The target is an HPt domain-containing protein from Cyclobacteriaceae.

Target sequence: MIQLYADLKQKILEIAEGDEDFYKELTQAIYNGLIELKEVYSQGANEKDDLKIQQIRHKVKPTLMMFEFQTLIDELQLGKEIIESVGFNHEFYAHLEKFNNSLEDAIANTKLLLE

Starting nanobody, numbered sequentially along the chain: QVQLQESGGGLVQPGSSLRLSCAASGFTSDFDFDHWVRQAPGKGPEWVSSIIWPLDVTNYATSVKGRFSISRDNPSKTLYLQMNSLRPEDSAVYYCARSKNFPTRLSFEGFDYRGQGTQVTVSS

Backbone model:
Amino acid sequence: MIQLYADLKQKILEIAEGDEDFYKELTQAIYNGLIELKEVYSQGANEKDDLKIQQIRHKVKPTLMMFEFQTLIDELQLGKEIIESVGFNHEFYAHLEKFNNSLEDAIANTKLLLE
Amino acid sequence: QVQLQESGGGLVQPGSSLRLSCAASGFTSDFDFDHWVRQAPGKGPEWVSSIIWPLDVTNYATSVKGRFSISRDNPSKTLYLQMNSLRPEDSAVYYCARSKNFPTRLSFEGFDYRGQGTQVTVSS
Repeated sequence: MIQLYADLKQKILEIAEGDEDFYKELTQAIYNGLIELKEVYSQGANEKDDLKIQQIRHKVKPTLMMFEFQTLIDELQLGKEIIESVGFNHEFYAHLEKFNNSLEDAIANTKLLLE
Repeated sequence: QVQLQESGGGLVQPGSSLRLSCAASGFTSDFDFDHWVRQAPGKGPEWVSSIIWPLDVTNYATSVKGRFSISRDNPSKTLYLQMNSLRPEDSAVYYCARSKNFPTRLSFEGFDYRGQGTQVTVSS
């Protein structure tokens, strides 16, 4: 279940404090970050490029923490542990399928907050 | 302990520019809300601008939008406020503030950290 999306709008509203332009800019920045995560993580997985995956994980982690995308944080950590232990094996690609599903939900819910 | 030190203030004429800096020490955060707040004598604090790292999203009070620009040098974590087209009503002590939580931008209340301030006086 995508529990993290129940509070996302509220968190953005709290930061924006009634500033509509700021709310839109912040929501757009979150959305763009999630889209980049999806694209770069998938490319890294397809290319078996651990460095690309490490780099995108480091780049997006602060944003995920700020907005409490805990499911994505946990799944990124799992992917890291799989790569470090056994590499890009069947366990990793099973993780990738679950991660992509969770990420699509995050993207869709964030997109609904845009106009 | 986080300590913030503002600098760059001074006495200038209307229409002038100033660049304020805020140096930080003891900093230990994965993300930051960085703010400039000002306070004129006998008045309450007024929020001026914020920048949200890591997103680099910026926001400004209506009174300064288009004239002021907030930025941050991420390696040094130095916060800046570029103030252009200064007006007498911009005269105030300017403070930088930093937080790990979501403080209200509309007052000093809720800021985790605040420096000593730097005086900006705009007078002909």

Every structure and effect here is computed by a prediction model, not measured.

The first variant swaps the binder's F to L at position 31 in CDR1 and I to V at position 52 in CDR2. It ranks far lower than the starting design, which remains the baseline. There, F31 rests on the target's M66, and I52 on its F22, L26 and M66. Both swaps trim hydrophobic side chains around M66, but the model cannot place the variant reliably, and neither swap can be blamed alone.

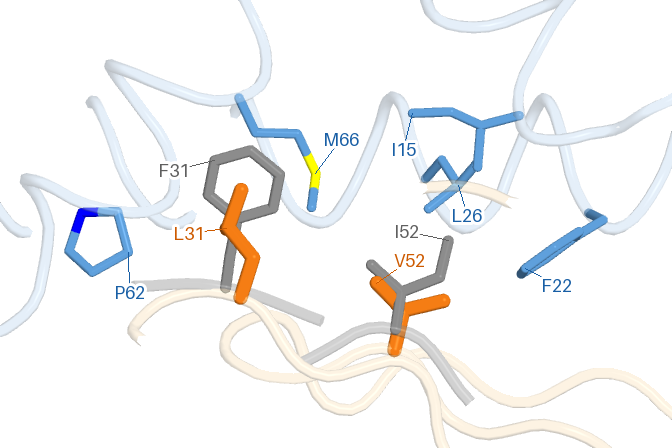
I to V at 52 and F to L at 31, with old side chains gray, new ones orange, and target residues, including F22, L26 and M66, blue. Each close-up shows one of several predicted models, with close polar atoms joined by dashes; the text goes by what most predictions agree on, which may be fewer bonds.

Swapping P to N at position 54, N to S at 59 and P to I at 103 gives a poorer predicted binder. In the baseline, P54 lies against the target's P62 and T63, while N59 hydrogen-bonds to target D19 and leans on F22. P103, in CDR3, only grazes target E17. The variant's placement is uncertain, though serine may be too short to reach D19.

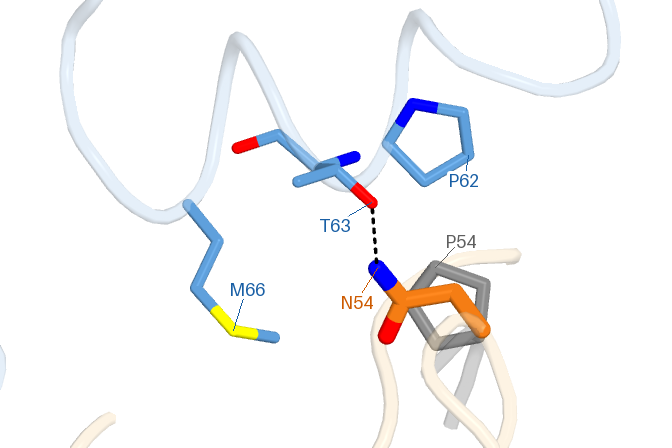
P to N at 54, beside target P62, T63 and M66.

With L to I at position 55 and P to G at 103, the design underperforms in silico. The binder's L55 sits among the target's A29, T63 and F67. Isoleucine is just as greasy but branches closer to the backbone, which may spoil that fit, and glycine could loosen CDR3. No dependable pose emerges to test either idea.

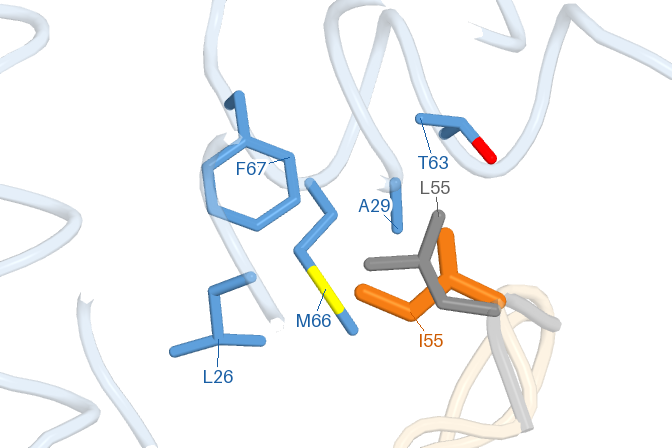
L to I at 55, among target L26, A29, T63 and F67.

The next variant carries L to G at position 55 and N to S at 59, and is much less likely to bind, by the model. Glycine removes the side chain that meets the target's A29, T63 and F67, while serine shortens the partner of target D19. Giving up nonpolar burial and a hydrogen bond together could explain why no clear binding mode appears.

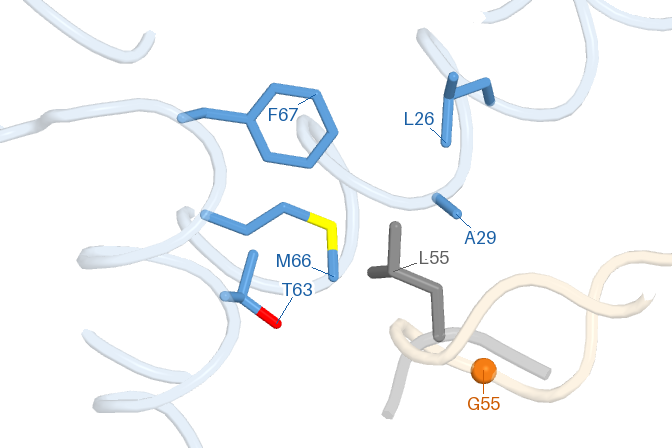
L to G at 55, overlaid on the baseline pose near target A29, T63 and F67.

Combining F to M at position 31, L to I at 55 and T to N at 104 is predicted to be harmful. The binder's M31 keeps target M66 and adds M65. I55 holds on to target T63 and F67 but trades A29 for L26, and N104 skims target E17 much as threonine does. The altered fit at 55 may matter, but these contacts do not clearly explain the drop.

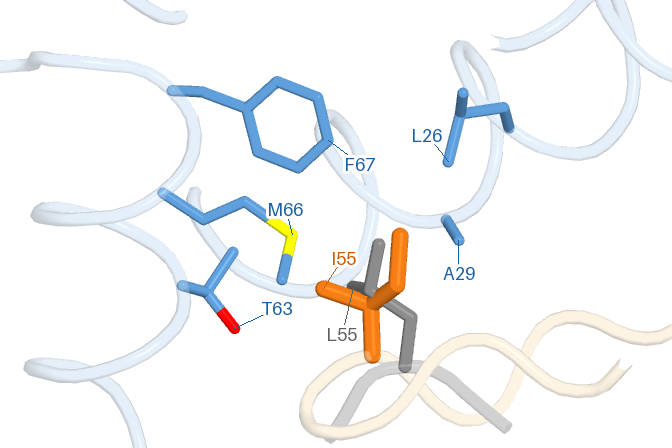
L to I at 55, with target L26, A29, T63, M66 and F67.

A variant with P to S at position 54, L to I at 55 and F to L at 102 ranks far lower. It changes neighbouring CDR2 residues that both meet target T63, along with the CDR3 ring that lies on the target's K11 and I15. Disturbing both loops may be too much, although the predicted complex is too uncertain to show what gives way.

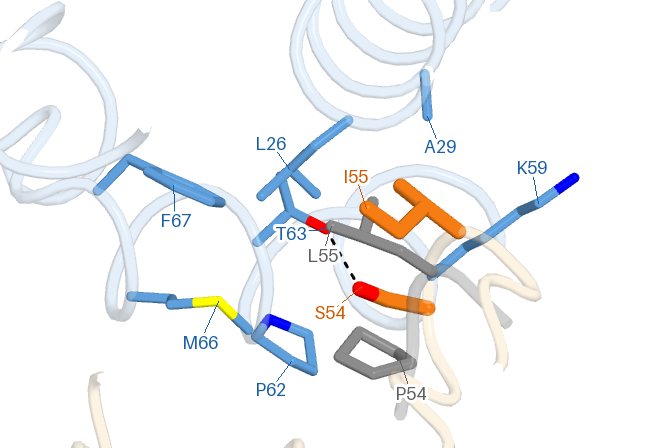
L to I at 55 and P to S at 54, near target A29, P62, T63 and F67.

Swapping F to Q at position 102 and R to Q at 105 makes a poorer predicted binder. Q102 leaves the target's K11 and I15 for E17 and F22. Q105 has no stable partner, whereas arginine hydrogen-bonds to the target's A16 backbone and forms a salt bridge with E17. The binder's T104 gains contact with E17, but F33 loses target M66 and I52 loses target F22. The cost may therefore lie in the shifted hydrophobic packing as much as in the missing charge.

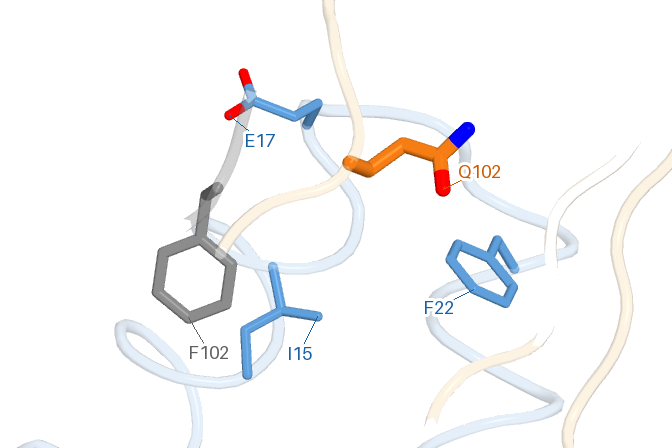
F to Q at 102 near target I15, E17 and F22, with the old binder overlaid on the new pose.

The next variant combines I to V at position 52, T to A at 58 and F to P at 102. It outperforms the baseline in silico, so all three swaps carry forward. V52 keeps the target's L26 and M66 while releasing F22, and A58 stays at the margin, as threonine does. P102 retains target I15 and exchanges K11 for E14. Elsewhere, the binder's L55 now reaches target I30, and R105 eases away from target E17. Smaller side chains may let CDR2 settle deeper, and proline may steady CDR3, but no single swap can take the credit.

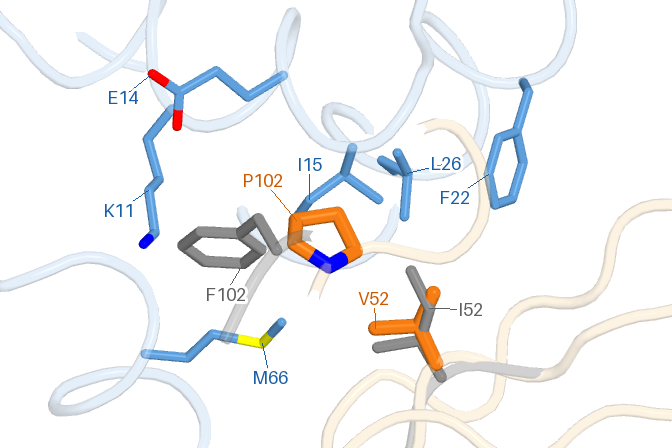
I to V at 52 and F to P at 102, with target E14, I15, L26 and M66.

Against this new baseline, P to E at position 54 with V to H at 57 is predicted to be very harmful. P54 now sits on the target's P62 and M66, and V57 on its F22, E25 and L26. The variant has no trustworthy pose, but a charge and a bulky polar ring are plausibly poor replacements for compact nonpolar groups on this surface.

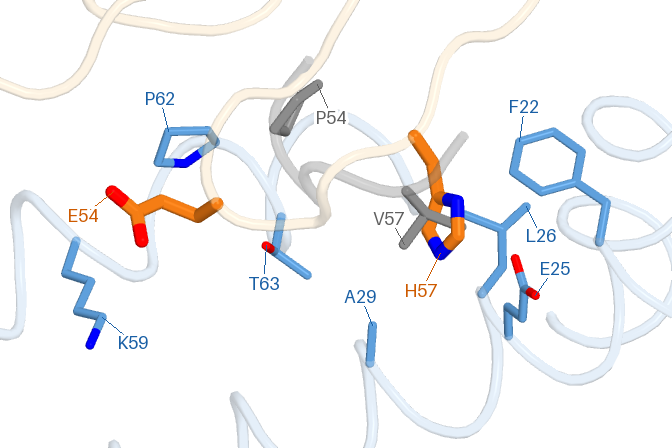
V to H at 57 and P to E at 54, near target F22, E25, L26 and P62.

Changing F to V at position 33, L to T at 55 and N to V at 59 leaves the design much less likely to bind, by the model. The baseline's F33 spans target I15 and M66, and L55 nestles among target L26, A29, I30, T63 and F67. Smaller residues probably underfill both sites, and a valine side chain cannot hydrogen-bond to target D19. The model settles on no convincing arrangement.

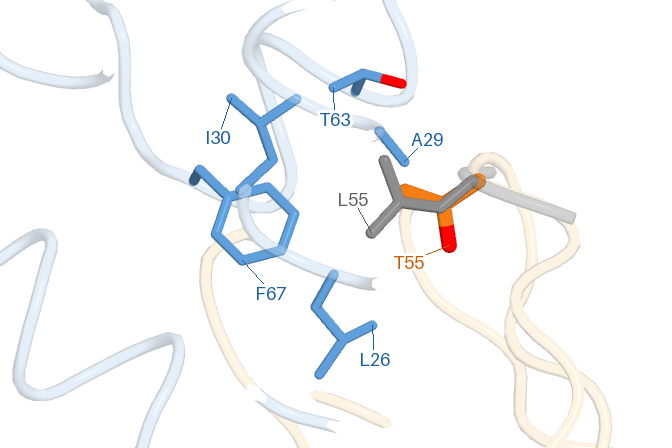
L to T at 55, superimposed on the baseline pose among target L26, I30 and F67.

With L to R at position 55, A to R at 58 and R to F at 105, the design ranks far lower. A58 only brushes the target's F22 and E25, and R105 its E17, so neither has much contact to lose. The likeliest problem is a long, charged side chain in leucine's largely hydrophobic pocket, though there is no reliable structure to confirm it.

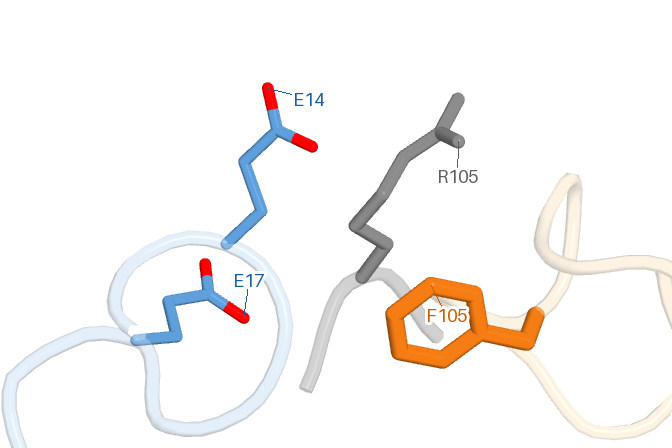
R to F at 105, overlaid on the baseline pose beside target E14 and E17.

Swapping L to I at position 55, A to F at 58 and P to L at 102 yields a much poorer predicted binder. It reshapes the pocket residue, adds bulk at the rim and replaces the proline lying on target E14 and I15. The new contacts cannot be read with confidence. Isoleucine at 55 again accompanies a loss, suggesting that shape matters there, although it is never tested alone.

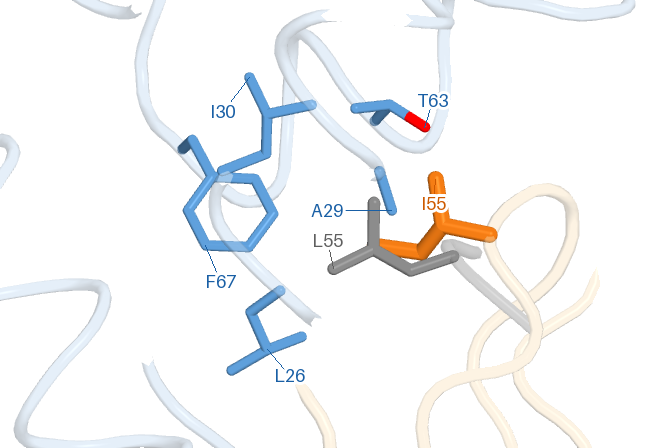
L to I at 55, surrounded by target L26, A29, I30, T63 and F67.

A variant with V to L at position 52, V to Y at 57 and A to L at 58 underperforms heavily in silico. Both baseline valines touch target L26, with V52 also on M66 and V57 on F22 and E25. Every swap adds volume, so crowding against that target helix could be why the model finds no firm placement.

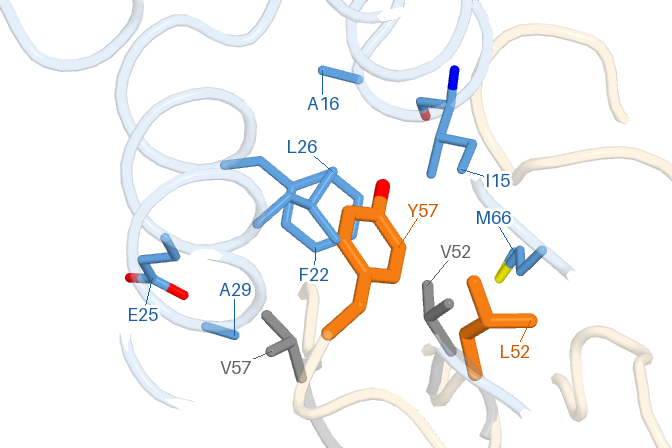
V to Y at 57 and V to L at 52, laid over the baseline pose near target F22, E25, L26 and M66.

Pairing P to A at position 54 with T to S at 104 gives a better predicted binder, and this becomes the baseline. A54 preserves the packing on the target's P62 and M66 and adds a backbone hydrogen bond to T63. Unlike proline, alanine has a backbone NH and more freedom to adjust, either of which may allow that bond. S104 makes a backbone hydrogen bond to target E17, which threonine hardly reaches, and the binder's P102 now rests on E17 too. Either swap, or both, could supply the gain.

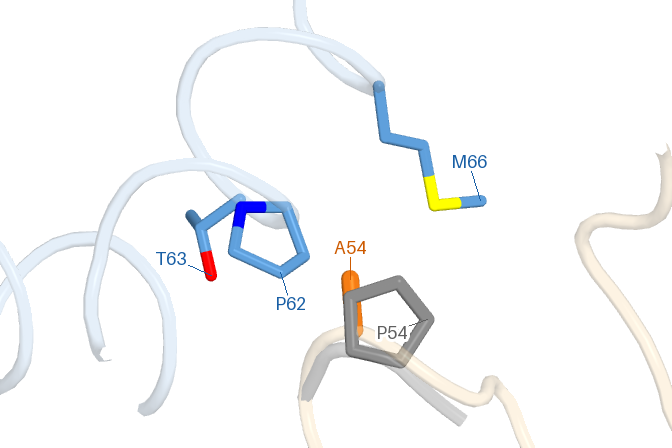
P to A at 54, beside target P62, T63 and M66.

Next come D to L at position 32, V to M at 52 and V to W at 57, which together rank far lower. In the baseline, D32 and V52 both lie against target M66, while V57 fits beside target F22, E25 and L26. The variant's geometry is unresolved, but the result again suggests little spare room around the valines.

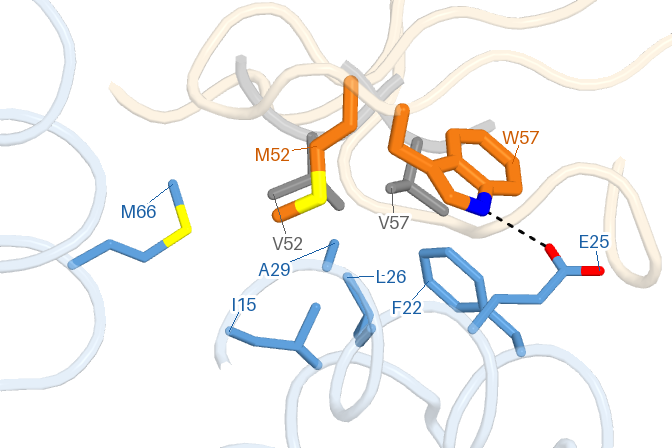
V to W at 57 and V to M at 52, with target F22, E25, L26 and M66.

Swapping A to T at position 58 and N to W at 59 is predicted to be very harmful. Threonine simply restores the starting residue at a peripheral spot, so suspicion falls mainly on tryptophan. Its large ring is unlikely to reproduce asparagine's hydrogen bond to target D19 while also fitting against F22. The model offers no credible pose to check this against.

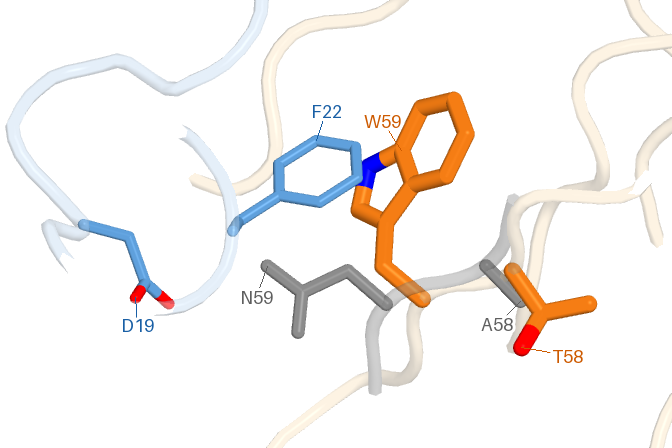
N to W at 59 and A to T at 58, next to target D19 and F22.

With L to R at position 55 and A to G at 58, the design is far less likely to bind, by the model. Arginine would have to bury its charge near the target's L26, I30 and F67 or swing out and leave the pocket empty, and glycine may slacken CDR2. These are inferences from the baseline, since the variant's own placement is doubtful.

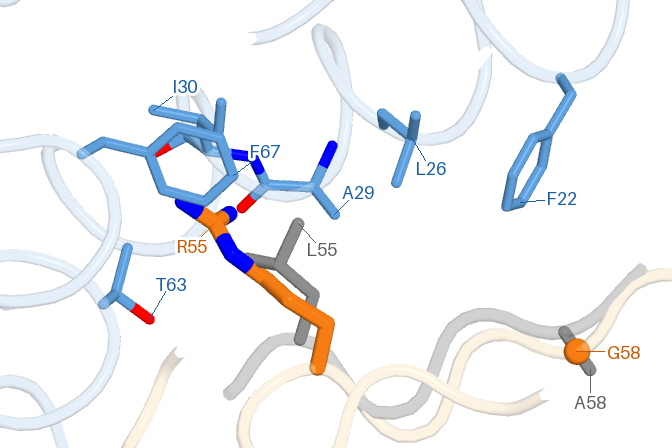
L to R at 55 and A to G at 58, overlaid on the baseline pose near target F22, L26, I30 and F67.

A variant with V to I at position 52 and P to L at 102 underperforms sharply in silico. I52 regains target F22, and L102 keeps target I15 but loses E17. The binder's R105 recovers its salt bridge with E17, yet F33 comes off target I15 and L55 comes off target L26. The larger side chains may prop the surfaces apart, gaining local contacts at the expense of more valuable packing nearby.

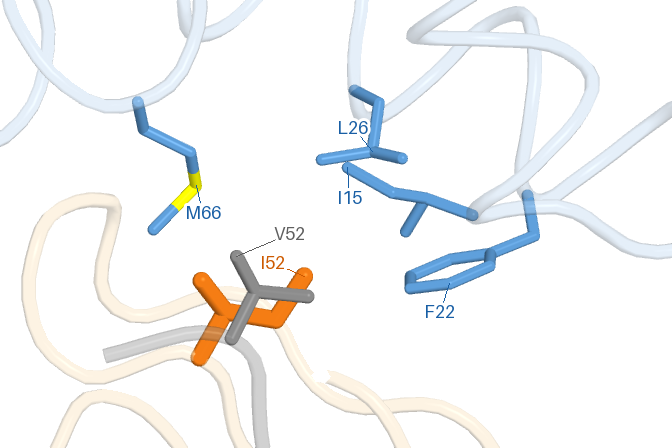
V to I at 52, among target I15, F22, L26 and M66.

Changing D to Y at position 32 and S to D at 104 produces a much poorer predicted binder. Y32 still rests on target M66, but D104 puts a negative charge close to target E17 in place of the backbone hydrogen bond. The binder's P102 loses E17 and L55 loses target L26. Charge repulsion is a plausible cause, and a salt bridge gained between R105 and target E17 does not rescue the variant.

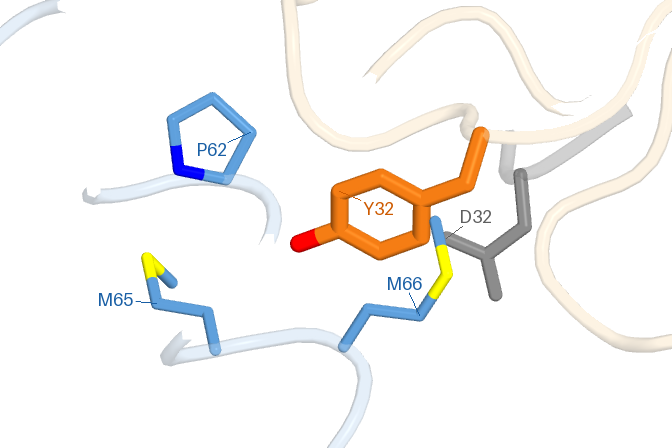
D to Y at 32, near target P62, M65 and M66.

The best design overall carries I to V at position 52, P to A at 54, T to A at 58, F to P at 102 and T to S at 104. It ranks far higher than the start, and its interface is predicted with confidence.

Final sequence: QVQLQESGGGLVQPGSSLRLSCAASGFTSDFDFDHWVRQAPGKGPEWVSSIVWALDVANYATSVKGRFSISRDNPSKTLYLQMNSLRPEDSAVYYCARSKNPPSRLSFEGFDYRGQGTQVTVSS

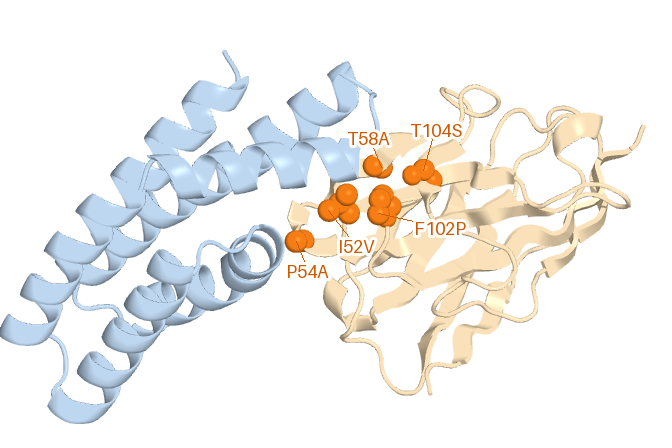
The whole final complex, with the target pale blue, the binder pale orange and side chains that differ from the start as orange spheres.

For this target, the predictions favor a compact, closely fitting CDR2 on a mostly hydrophobic helical surface. Keep leucine at binder position 55, where it meets the target's L26, A29, I30, T63 and F67. Surround it with small nonpolar residues: V52 on target L26 and M66, V57 on target F22, E25 and L26, and A54 on target P62 and M66 with its backbone bonded to T63. In CDR1, D32 and F33 help cover target M66, and the F33 ring also reaches I15.

At the acidic target loop, the favored contacts come from neutral binder residues. N59 hydrogen-bonds to target D19, the S104 backbone bonds to target E17, and P102 lies across target I15 and E17. A salt bridge from the binder's R105 appears dispensable, since the best design does without it.

The predictions argue against shrinking, reshaping or charging binder position 55, adding bulk at 52, 57 or 102, replacing N59, and putting an acid at 54 or 104. Because every variant combines several swaps, these preferences are patterns across designs, and the separate effect of each swap remains untested.